The target is an RNA polymerase sigma factor 70 region 4 type 2 domain-containing protein from Actinomycetota. Its sequence is: MAPDSSAKTIAELIATLPEEERLILTLHLVNMISATEIAEKLGVPERAVSSVIASGRSRLIGLIS

The site is a patch of helices and connecting loops that carries both nonpolar and charged side chains. The binder is an antibody Fv, with one heavy and one light variable domain, and it starts as: VH: QVQLVQSGAEVKKPGSSVKVSCKASGGSINSFRISWVRQAPGQGLEWMGWIINRFRAANYAQKFQGRVIITADESSNTAYMELNSLKSEDTAVYYCAKADLYDYSSGSLSGPGALDIWGQGTMVTVSS VL: DIVLTQTPLSLPVSLGDQASISCRSSQSLLDSDGDNYLHWYLQKPGQSPKLLIYKASNRYSGVPDRFSGSGSGTDFTLKISRVEAEDLGVYFCSQSIKKGRYTFGAGTKLELK

A model of the two together, with the target as the first chain:
């Protein structure tokens, strides 16, 4: 889904989100780091990271719509 | 200016449980790795476990596995540590402390960092 | 668990002395990302620990430049170039390399002669 022209980029849209979501979405969507790599670095289950990514992606789609 | 403010001192009997709170301000509890560390009188520091509430993920030191439960409530921005089946050797000051999940200065993912902000500590005395 | 051995356990000094504290780890603290996950804290009597140095050599915000950390792998050193009265207390090293399963050294008490 393309970002709204007023928001411009995915990075700019992510910056509008709560701090706790920005970290994971920036790492995954902007820096292209896999959920597996994020999970290993943080020491958390991969499924937990994937769930946060899915939730954050859904929130971003809501901002674009 | 993140701050961590803990609940007050407690006196407990052996066999009972204690639940210590750690309220964050200046940042979201979901953004941190919150660790619990204790210090018995005149002794060193002993890590008990951590929580990353955003991921609903917790990790416990083997010594406390089965006796400690670490939780957080994002609506009150508060983390909790509950220690069950208390013994006299559980008498200690209990600290909560946080680490960031991301290295904002480098803009990259970092491993588990140092505990940069600590609560004031909560004395728990276990005596009969 | 990763064991951290601090030496000395007690370090008597005069104000103005240089002080040096060692921390040796049972396993390497150097991660594949190139960072050493070894940190230094000062605890003054009646206070919570305070972070001094993170990832072996980085001074935390507000920490005076008389504090410096060095080392890599298993051997680390904290140096105080000129001890001041406010520097007295117990120094701990700590590691976080294995998924934040922290362990701490036993501490080094920096005290006046």
């Amino acid at each position: 889904m393309a970002p709204d022209s007023s928001a411009k980029t995915i990075a700019e849209l992510i910056a509008t989100l709560p701090e706790e979501e920005r970290l994971i979405l920036t790492l995954h969507l902007v820096n292209m780091i896999s959920a597996t790599e994020i999970a290993e670095k943080l020491g958390v289950p991969e499924r937990a990271v994937s769930s946060v990514i899915a939730s954050g992606r859904s929130r971003l789609i809501g901002l674009i719509s | 200016q993140v701050q961590l403010v803990q609940s007050g001192a407690e006196v407990k009997k052996p066999g009972s449980s204690v639940k210590v709170s750690c309220k964050a301000s200046g940042g979201s509890i979901n953004s941190f790795r919150i660790s619990w560390v204790r210090q018995a009188p005149g002794q060193g520091l002993e890590w008990m476990g951590w929580i990353i509430n955003r991921f609903r993920a917790a990790n416990y030191a083997q010594k406390f596995q089965g006796r400690v439960i670490i939780t957080a409530d994002e609506s009150s921005n508060t983390a909790y540590m509950e220690l069950n089946s208390l013994k006299s050797e559980d008498t200690a000051v209990y600290y909560c402390a946080k680490a960031d999940l991301y290295d904002y200065s480098s803009g990259s993912l970092s491993g588990p960092g140092a505990l940069d902000i600590w609560g004031q500590g909560t004395m728990v005395t276990v005596s009969s | 668990d990763i064991v951290l051995t601090q030496t000395p356990l007690s370090l008597p000094v005069s104000l103005g002395d240089q002080a040096s504290i060692s921390c040796r780890s049972s396993q390497s603290l150097l991660d594949s990302d190139g960072d050493n996950y070894l940190h230094w804290y000062l605890q003054k009597p009646g206070q919570s620990p305070k972070l001094l140095i993170y990832k072996a050599s980085n001074r935390y915000s507000g920490v005076p430049d008389r504090f410096s950390g060095s080392g890599s792998g298993t051997d680390f050193t904290l140096k105080i170039s000129r001890v001041e009265a406010e520097d007295l207390g117990v120094y701990f090293c700590s590691q976080s390399i294995k998924k934040g399963r922290y362990t701490f050294g036993a501490g080094t008490k920096l005290e006046l002669k």

Numbering runs sequentially along each chain and follows no antibody scheme. Binder residues are marked heavy or light, and unmarked residues belong to the target. All structures and binding effects here are computed, not measured.

At the start, heavy Phe55 in CDR-H2 lies against Ile24, Leu42, Val44, Ala48, Val49 and Val52. In CDR-H3, heavy Leu101, heavy Tyr102 and heavy Leu109 together cover Leu23, Leu27, Ile38, Lys41 and Leu42. Heavy Arg33 hydrogen-bonds to the Leu42 backbone, while salt bridges join heavy Arg54 to Glu21, and light Asp31 and light Asp33 to Lys41. Each variant is built on and compared with the reference, the best design so far.

The first variant combines heavy Arg54Lys, heavy Tyr104Glu and heavy Gly111Thr, and is predicted to bind more weakly. In CDR-H2, the arginine touches Glu20 and Val52 as well as pairing with Glu21, whereas lysine keeps only Val52. In CDR-H3, the new glutamate puts a negative charge near Glu19, and threonine loses the glycine's faint contact with Lys41. Lost packing and charge repulsion may outweigh a new salt bridge between light Lys99 and Glu40. The starting design remains the reference.

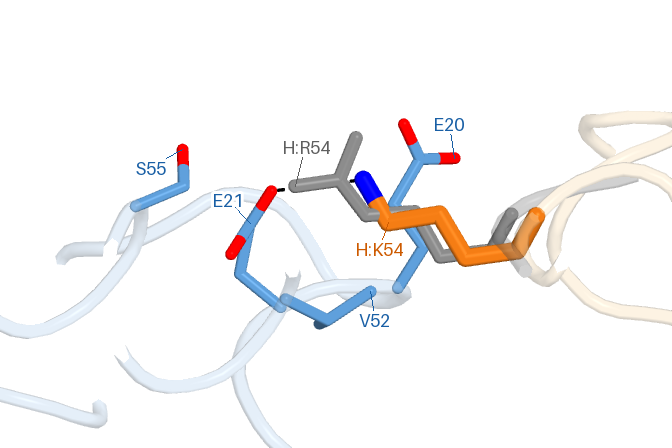
Heavy Arg54Lys is shown with target Glu20, Glu21, Val52 and Ser55, with the old side chain gray, the new one orange and the target residues blue. The close-ups each come from a single predicted structure, whose polar contacts are dashed; the text goes by what most predictions agree on, which may be fewer bonds.

Heavy Leu101Arg with heavy Leu109Ile, both in CDR-H3, is predicted to impair binding severely. Both leucines rest on Leu42, and heavy Leu109 also reaches Leu27, Ile38 and Lys41. The variant cannot be placed reliably, so its contacts are unknown. A charge beside nonpolar Leu42 could be costly, as could isoleucine's different branching. Neither substitution is kept.

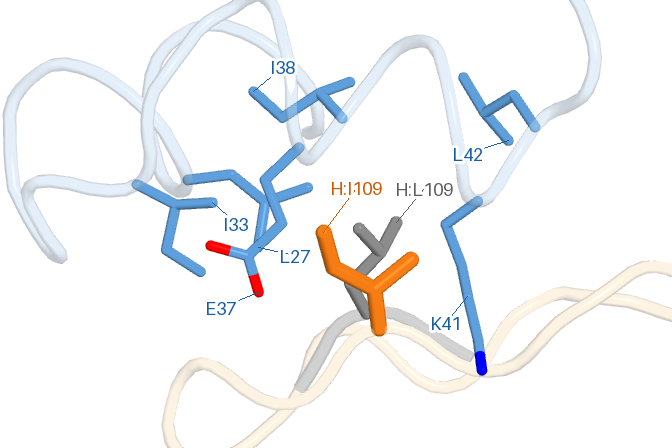
Heavy Leu109Ile is shown with target Leu27, Ile33, Glu37, Ile38, Lys41 and Leu42.

Heavy Ser31Asp, in CDR-H1, is predicted to leave binding about the same. Serine only brushes Glu19 and Glu20. Aspartate presses against Glu20 despite their like charges, while heavy Asn30 loses its own contact there. Gains and losses seem to cancel, and the reference stands.

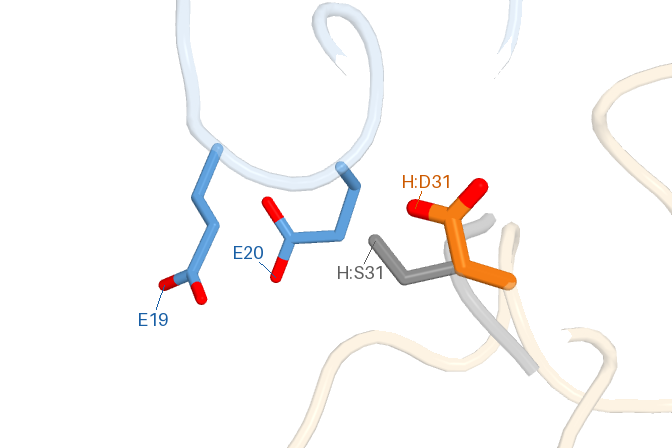
Heavy Ser31Asp appears beside target Glu19 and Glu20.

A variant with heavy Ser28Val, heavy Arg54Ile and heavy Pro112Leu is predicted to bind more tightly. In CDR-H1, valine rests on Glu19, where serine only grazes Glu20. Isoleucine gives up the arginine's salt bridge but lies against Glu20, Glu21 and Val52. Heavy Leu112, like the proline, hardly reaches Lys41, and both light-chain salt bridges to that lysine disappear. Glutamates have nonpolar stems, so packing against them may repay the lost charge pairs, though no single substitution can be credited. All three enter the reference.

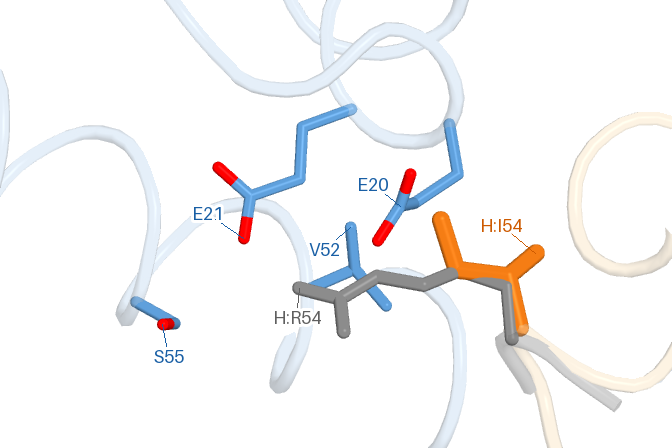
Heavy Arg54Ile is shown with target Glu20, Glu21, Val52 and Ser55.

Pairing heavy Ile54His with heavy Leu101Phe is predicted to weaken binding. Histidine still meets Glu20 and Val52 and adds a hydrogen bond to the Glu20 backbone, but it loses Glu21. Phenylalanine keeps the leucine's contact with Leu42 and extends to Leu23. These contacts alone do not explain the decline, and the pair is dropped.

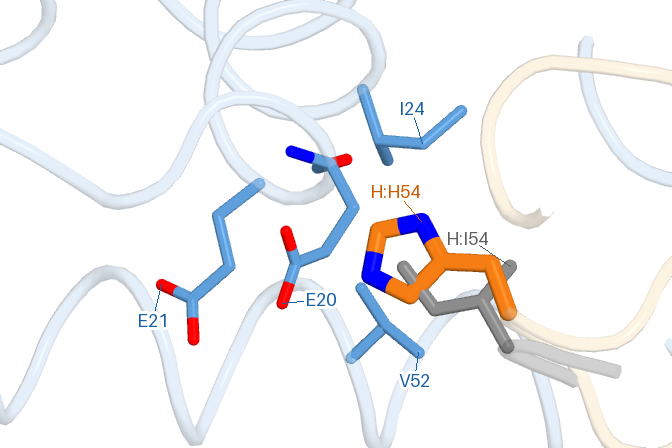
Heavy Ile54His appears among target Glu20, Glu21, Ile24 and Val52.

On its own, heavy Ile54Asn is predicted to destabilize the complex. Asparagine touches Glu20 and hydrogen-bonds to its backbone, but lets go of Glu21 and Val52. Light Asp31 regains its salt bridge to Lys41 without making up the difference. A polar group must shed water to bond at an interface, which may be why nonpolar packing is worth more here. Heavy Ile54 stays.

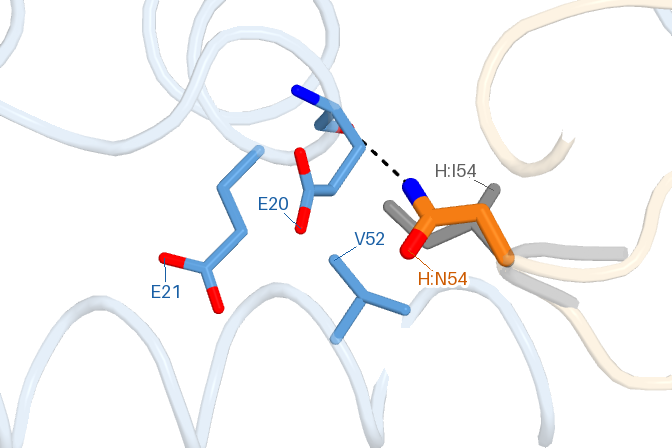
Heavy Ile54Asn is shown with target Glu20, Glu21 and Val52.

With heavy Phe55Asp, heavy Leu101His and heavy Leu109Trp, the antibody is predicted to bind far worse. All three original side chains meet at Leu42, and no dependable arrangement emerges for their replacements. Aspartate would bring a charge into the nonpolar cluster, histidine would add polarity, and tryptophan might crowd its neighbors. Any of these could contribute, and none is retained.

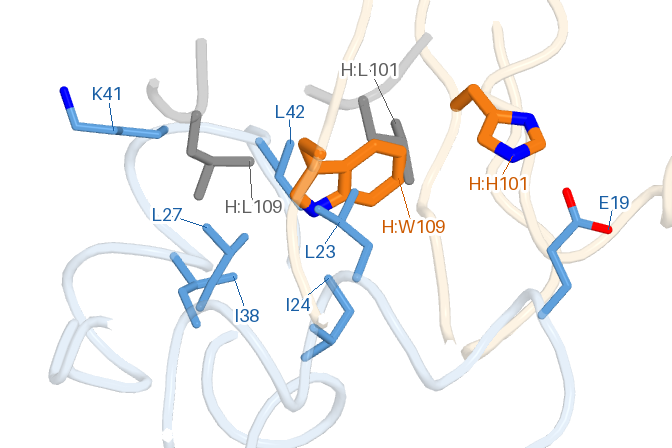
Heavy Leu109Trp and heavy Leu101His are laid onto the earlier design's pose, with target Glu19, Leu23, Ile24, Leu27, Ile38, Lys41 and Leu42.

The combination of heavy Ile54Phe, heavy Leu109Ala and light Lys99Phe is predicted to destabilize the complex greatly. It puts a bulky ring where isoleucine fits against Glu20, Glu21 and Val52, and shortens the leucine that reaches Leu27 and Ile38. It also removes a CDR-L3 lysine that touches Gly43 and hydrogen-bonds to the Glu40 backbone, a bond that phenylalanine's side chain cannot make. The modelled complex is too uncertain to separate these effects, and the reference is unchanged.

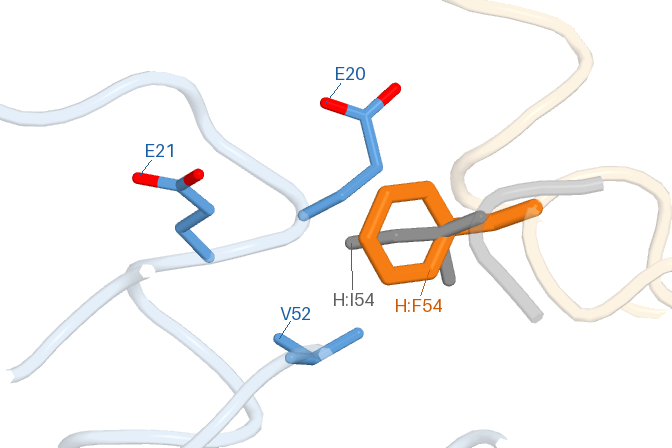
Heavy Ile54Phe appears beside target Glu20, Glu21 and Val52.

Heavy Leu101Phe alone is predicted to make little difference to binding. The ring keeps Leu42 and adds Leu23, so a larger nonpolar residue seems to fit without benefit, and the leucine stays. This result also points to heavy Ile54His as the likely liability when the two were paired.

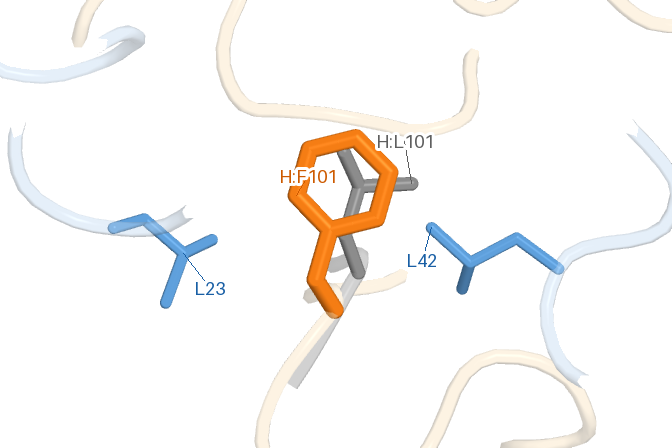
Heavy Leu101Phe is shown with target Leu23 and Leu42.

A variant carrying heavy Phe55Tyr, heavy Ser110Lys and light Lys99His is predicted to bind much more weakly. Tyrosine meets the same nonpolar residues as phenylalanine, and heavy position 110 makes no lasting contact before or after. Histidine loses both the Glu40 hydrogen bond and the Gly43 contact of light Lys99. That loss is one plausible cause, and a tyrosine hydroxyl stranded among nonpolar groups is another. The variant is set aside.

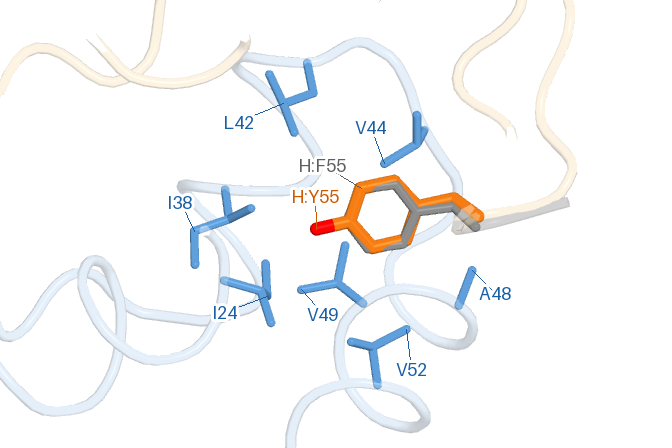
Heavy Phe55Tyr appears among target Ile24, Ile38, Leu42, Val44, Ala48, Val49 and Val52.

Heavy Phe55Tyr together with heavy Gly111Pro and heavy Leu112Lys is predicted to weaken binding sharply. In the reference, the two CDR-H3 residues only skim Lys41, with the glycine also near Leu42. The variant yields no trustworthy placement. The hydroxyl is again a suspect, but proline could distort the loop and the new lysine could repel Lys41. Nothing carries forward.

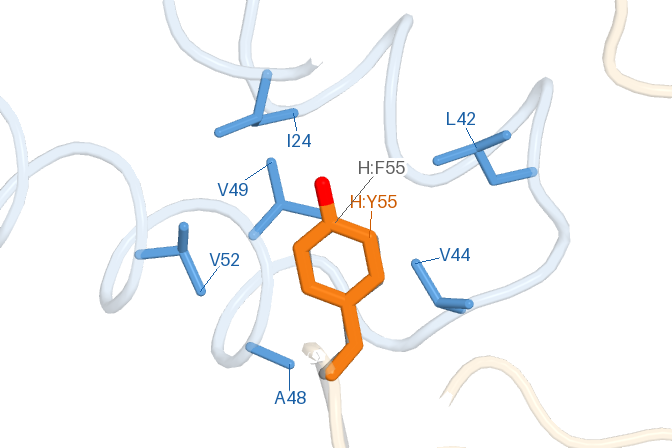
Heavy Phe55Tyr is shown with target Ile24, Leu42, Val44, Ala48, Val49 and Val52.

Heavy Ala57Tyr, in CDR-H2, is predicted to strengthen binding. Alanine reaches only Val44, while tyrosine covers both Val44 and Pro45 in the target's loop. Aromatic rings often stack well against proline, so the wider contact probably explains the gain. Because the substitution comes alone, the effect can be assigned to it, and it joins the reference.

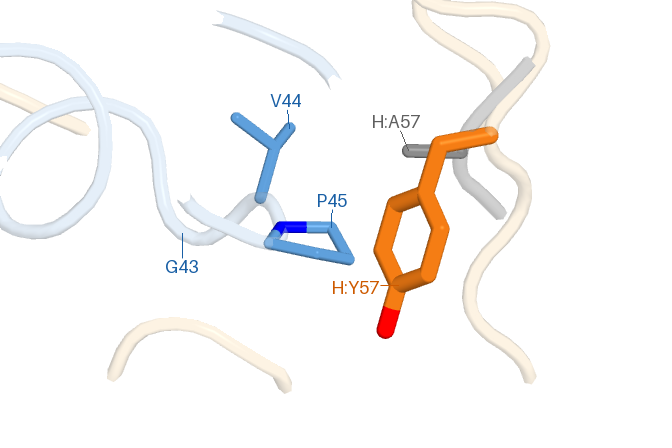
Heavy Ala57Tyr appears beside target Gly43, Val44 and Pro45.

Made on this new reference, heavy Ser31Asp is predicted to leave binding essentially unchanged. Serine here rests on Glu20, whereas aspartate lies on Leu23 with its charge near Glu19. Heavy Asn30 gains a hydrogen bond to the Glu20 backbone, heavy Leu101 reaches Leu23, and heavy Ile54 trades Glu20 for Ile24. Repulsion may offset the new contacts, and the serine stays.

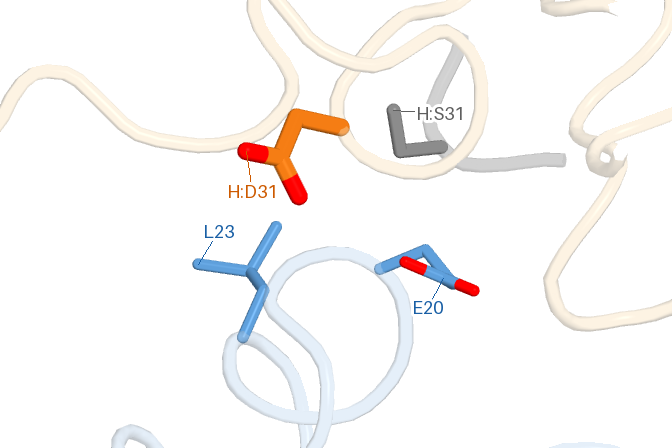
Heavy Ser31Asp is shown with target Glu20 and Leu23.

The variant with heavy Phe55Met and heavy Tyr57Phe is predicted to bind worse. Methionine keeps most of the nonpolar cluster but misses Leu42, while heavy Phe57 still covers Val44 and Pro45. Heavy Ile54 also loses Glu20, and light Lys99 slips off Lys41. A flexible chain may fill the cluster less well than a ring, although the missing tyrosine hydroxyl could matter too. Both substitutions are discarded.

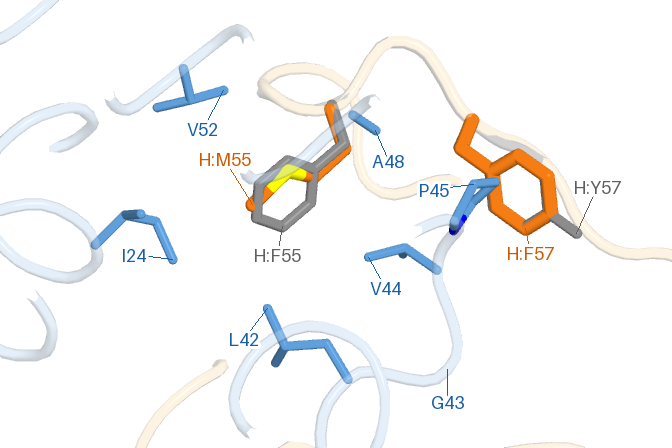
Heavy Phe55Met and heavy Tyr57Phe are shown with target Ile24, Leu42, Gly43, Val44, Pro45, Ala48 and Val52.

Combining heavy Phe55Gln with light Asp33Gln is predicted to impair binding greatly. The CDR-L1 aspartate by now makes only a glancing contact with Lys41, while the phenylalanine sits in the nonpolar cluster. New contacts cannot be assigned with confidence, but exchanging that ring for a polar amide is the likelier cause. The reference holds.

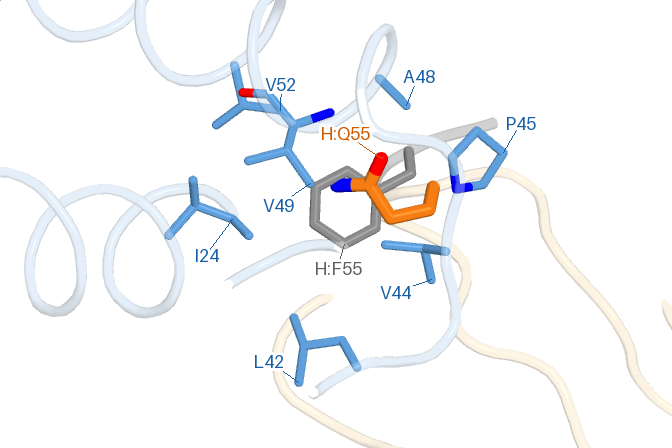
Heavy Phe55Gln appears among target Ile24, Leu42, Val44, Pro45, Ala48, Val49 and Val52.

Heavy Ser31Asp with heavy Leu109Ala is predicted to stabilize the complex. Aspartate again lies on Leu23 near Glu19, with the same shifts at heavy Asn30, heavy Ile54 and heavy Leu101. Alanine keeps Leu42 but gives up Leu27, Ile38 and Lys41, and light Lys99 leaves Gly43. Since the aspartate alone is neutral on this reference, the alanine appears to make the difference, at least in its company. The lost contacts do not explain the gain, though a smaller residue might let CDR-H3 settle more comfortably. Both substitutions enter the reference.

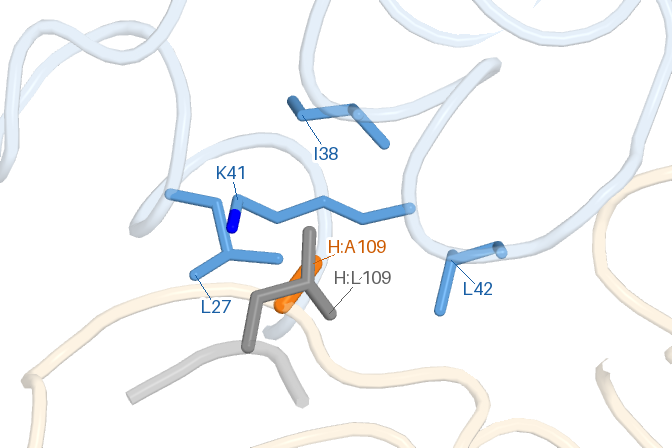
Heavy Leu109Ala is shown with target Leu27, Ile38, Lys41 and Leu42.

With heavy Ile52Ala, heavy Ser108Lys and heavy Ser110Asp, the antibody is predicted to bind far more weakly. All three original residues touch the target only lightly. Alanine loses Leu42 but still grazes Val44, lysine loses the serine's faint contacts with Leu27, Ile33, Glu37 and Lys41, and aspartate presses on Leu42. Heavy Tyr102 gains a hydrogen bond to Asn31, heavy Ala109 reaches Leu27, and light Lys99 regains Gly43. In CDR-H1, however, heavy Val28 leaves Glu20, heavy Asn30 loses its hydrogen bond, and heavy Asp31 leaves Leu23. That loosening, along with a charge against Leu42, may explain the result. The variant is not kept.

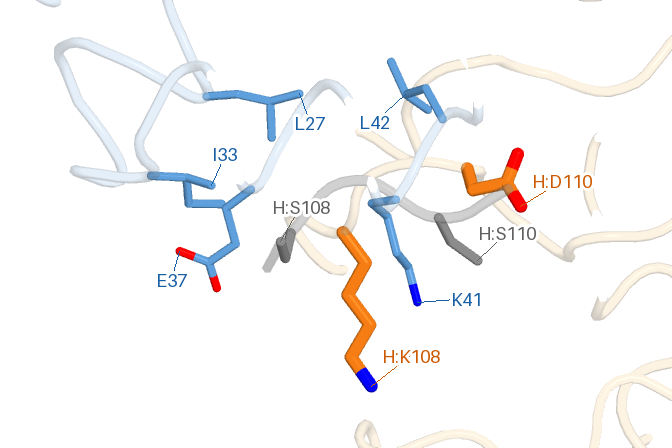
Heavy Ser108Lys and heavy Ser110Asp are shown with target Leu27, Ile33, Glu37, Lys41 and Leu42.

The best design overall carries the heavy-chain substitutions Ser28Val, Ser31Asp, Arg54Ile, Ala57Tyr, Leu109Ala and Pro112Leu, with the light chain unchanged. It is predicted to bind far better than the start, and its interface is modelled with confidence. Its sequence is: VH: QVQLVQSGAEVKKPGSSVKVSCKASGGVINDFRISWVRQAPGQGLEWMGWIINIFRYANYAQKFQGRVIITADESSNTAYMELNSLKSEDTAVYYCAKADLYDYSSGSASGLGALDIWGQGTMVTVSS VL: DIVLTQTPLSLPVSLGDQASISCRSSQSLLDSDGDNYLHWYLQKPGQSPKLLIYKASNRYSGVPDRFSGSGSGTDFTLKISRVEAEDLGVYFCSQSIKKGRYTFGAGTKLELK

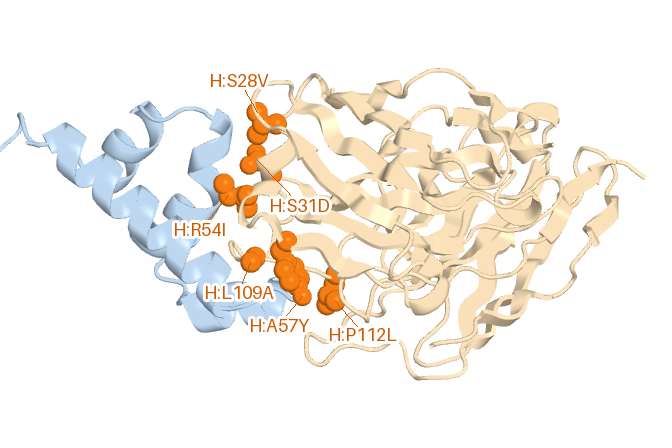
The whole final complex is shown with the target pale blue, the binder pale orange and the side chains that differ from the start as orange spheres.

For this target, the predictions favor well-fitted nonpolar packing, supplied mostly by the heavy chain. Heavy position 55 does best as phenylalanine, set against Ile24, Leu42, Val44, Ala48, Val49 and Val52. Every variant replacing it fares worse, although each carries other substitutions too. Beside it, isoleucine suits heavy position 54, against Ile24 and Val52, and tyrosine at heavy position 57 covers Val44 and Pro45. In CDR-H3, heavy position 101 accepts leucine or phenylalanine, heavy Tyr102 covers Leu23 and Leu27, and a small alanine is favored at heavy position 109 when heavy Asp31 is present. Heavy Val28 and heavy Trp50 add packing on the Glu19–Glu20 pair and Val44, respectively.

The favored polar contacts go mainly to the target's backbone: heavy Asn30 to Glu20, heavy Arg33 to Leu42, heavy Gly111 to Lys41 and light Lys99 to Glu40. The starting salt bridges appear dispensable. The predictions argue against polar replacements for heavy Ile54, even ones that add a hydrogen bond. More tentatively, they also argue against putting charged or polar groups on the nonpolar surface around Leu42, and against replacing light Lys99 or heavy Gly111.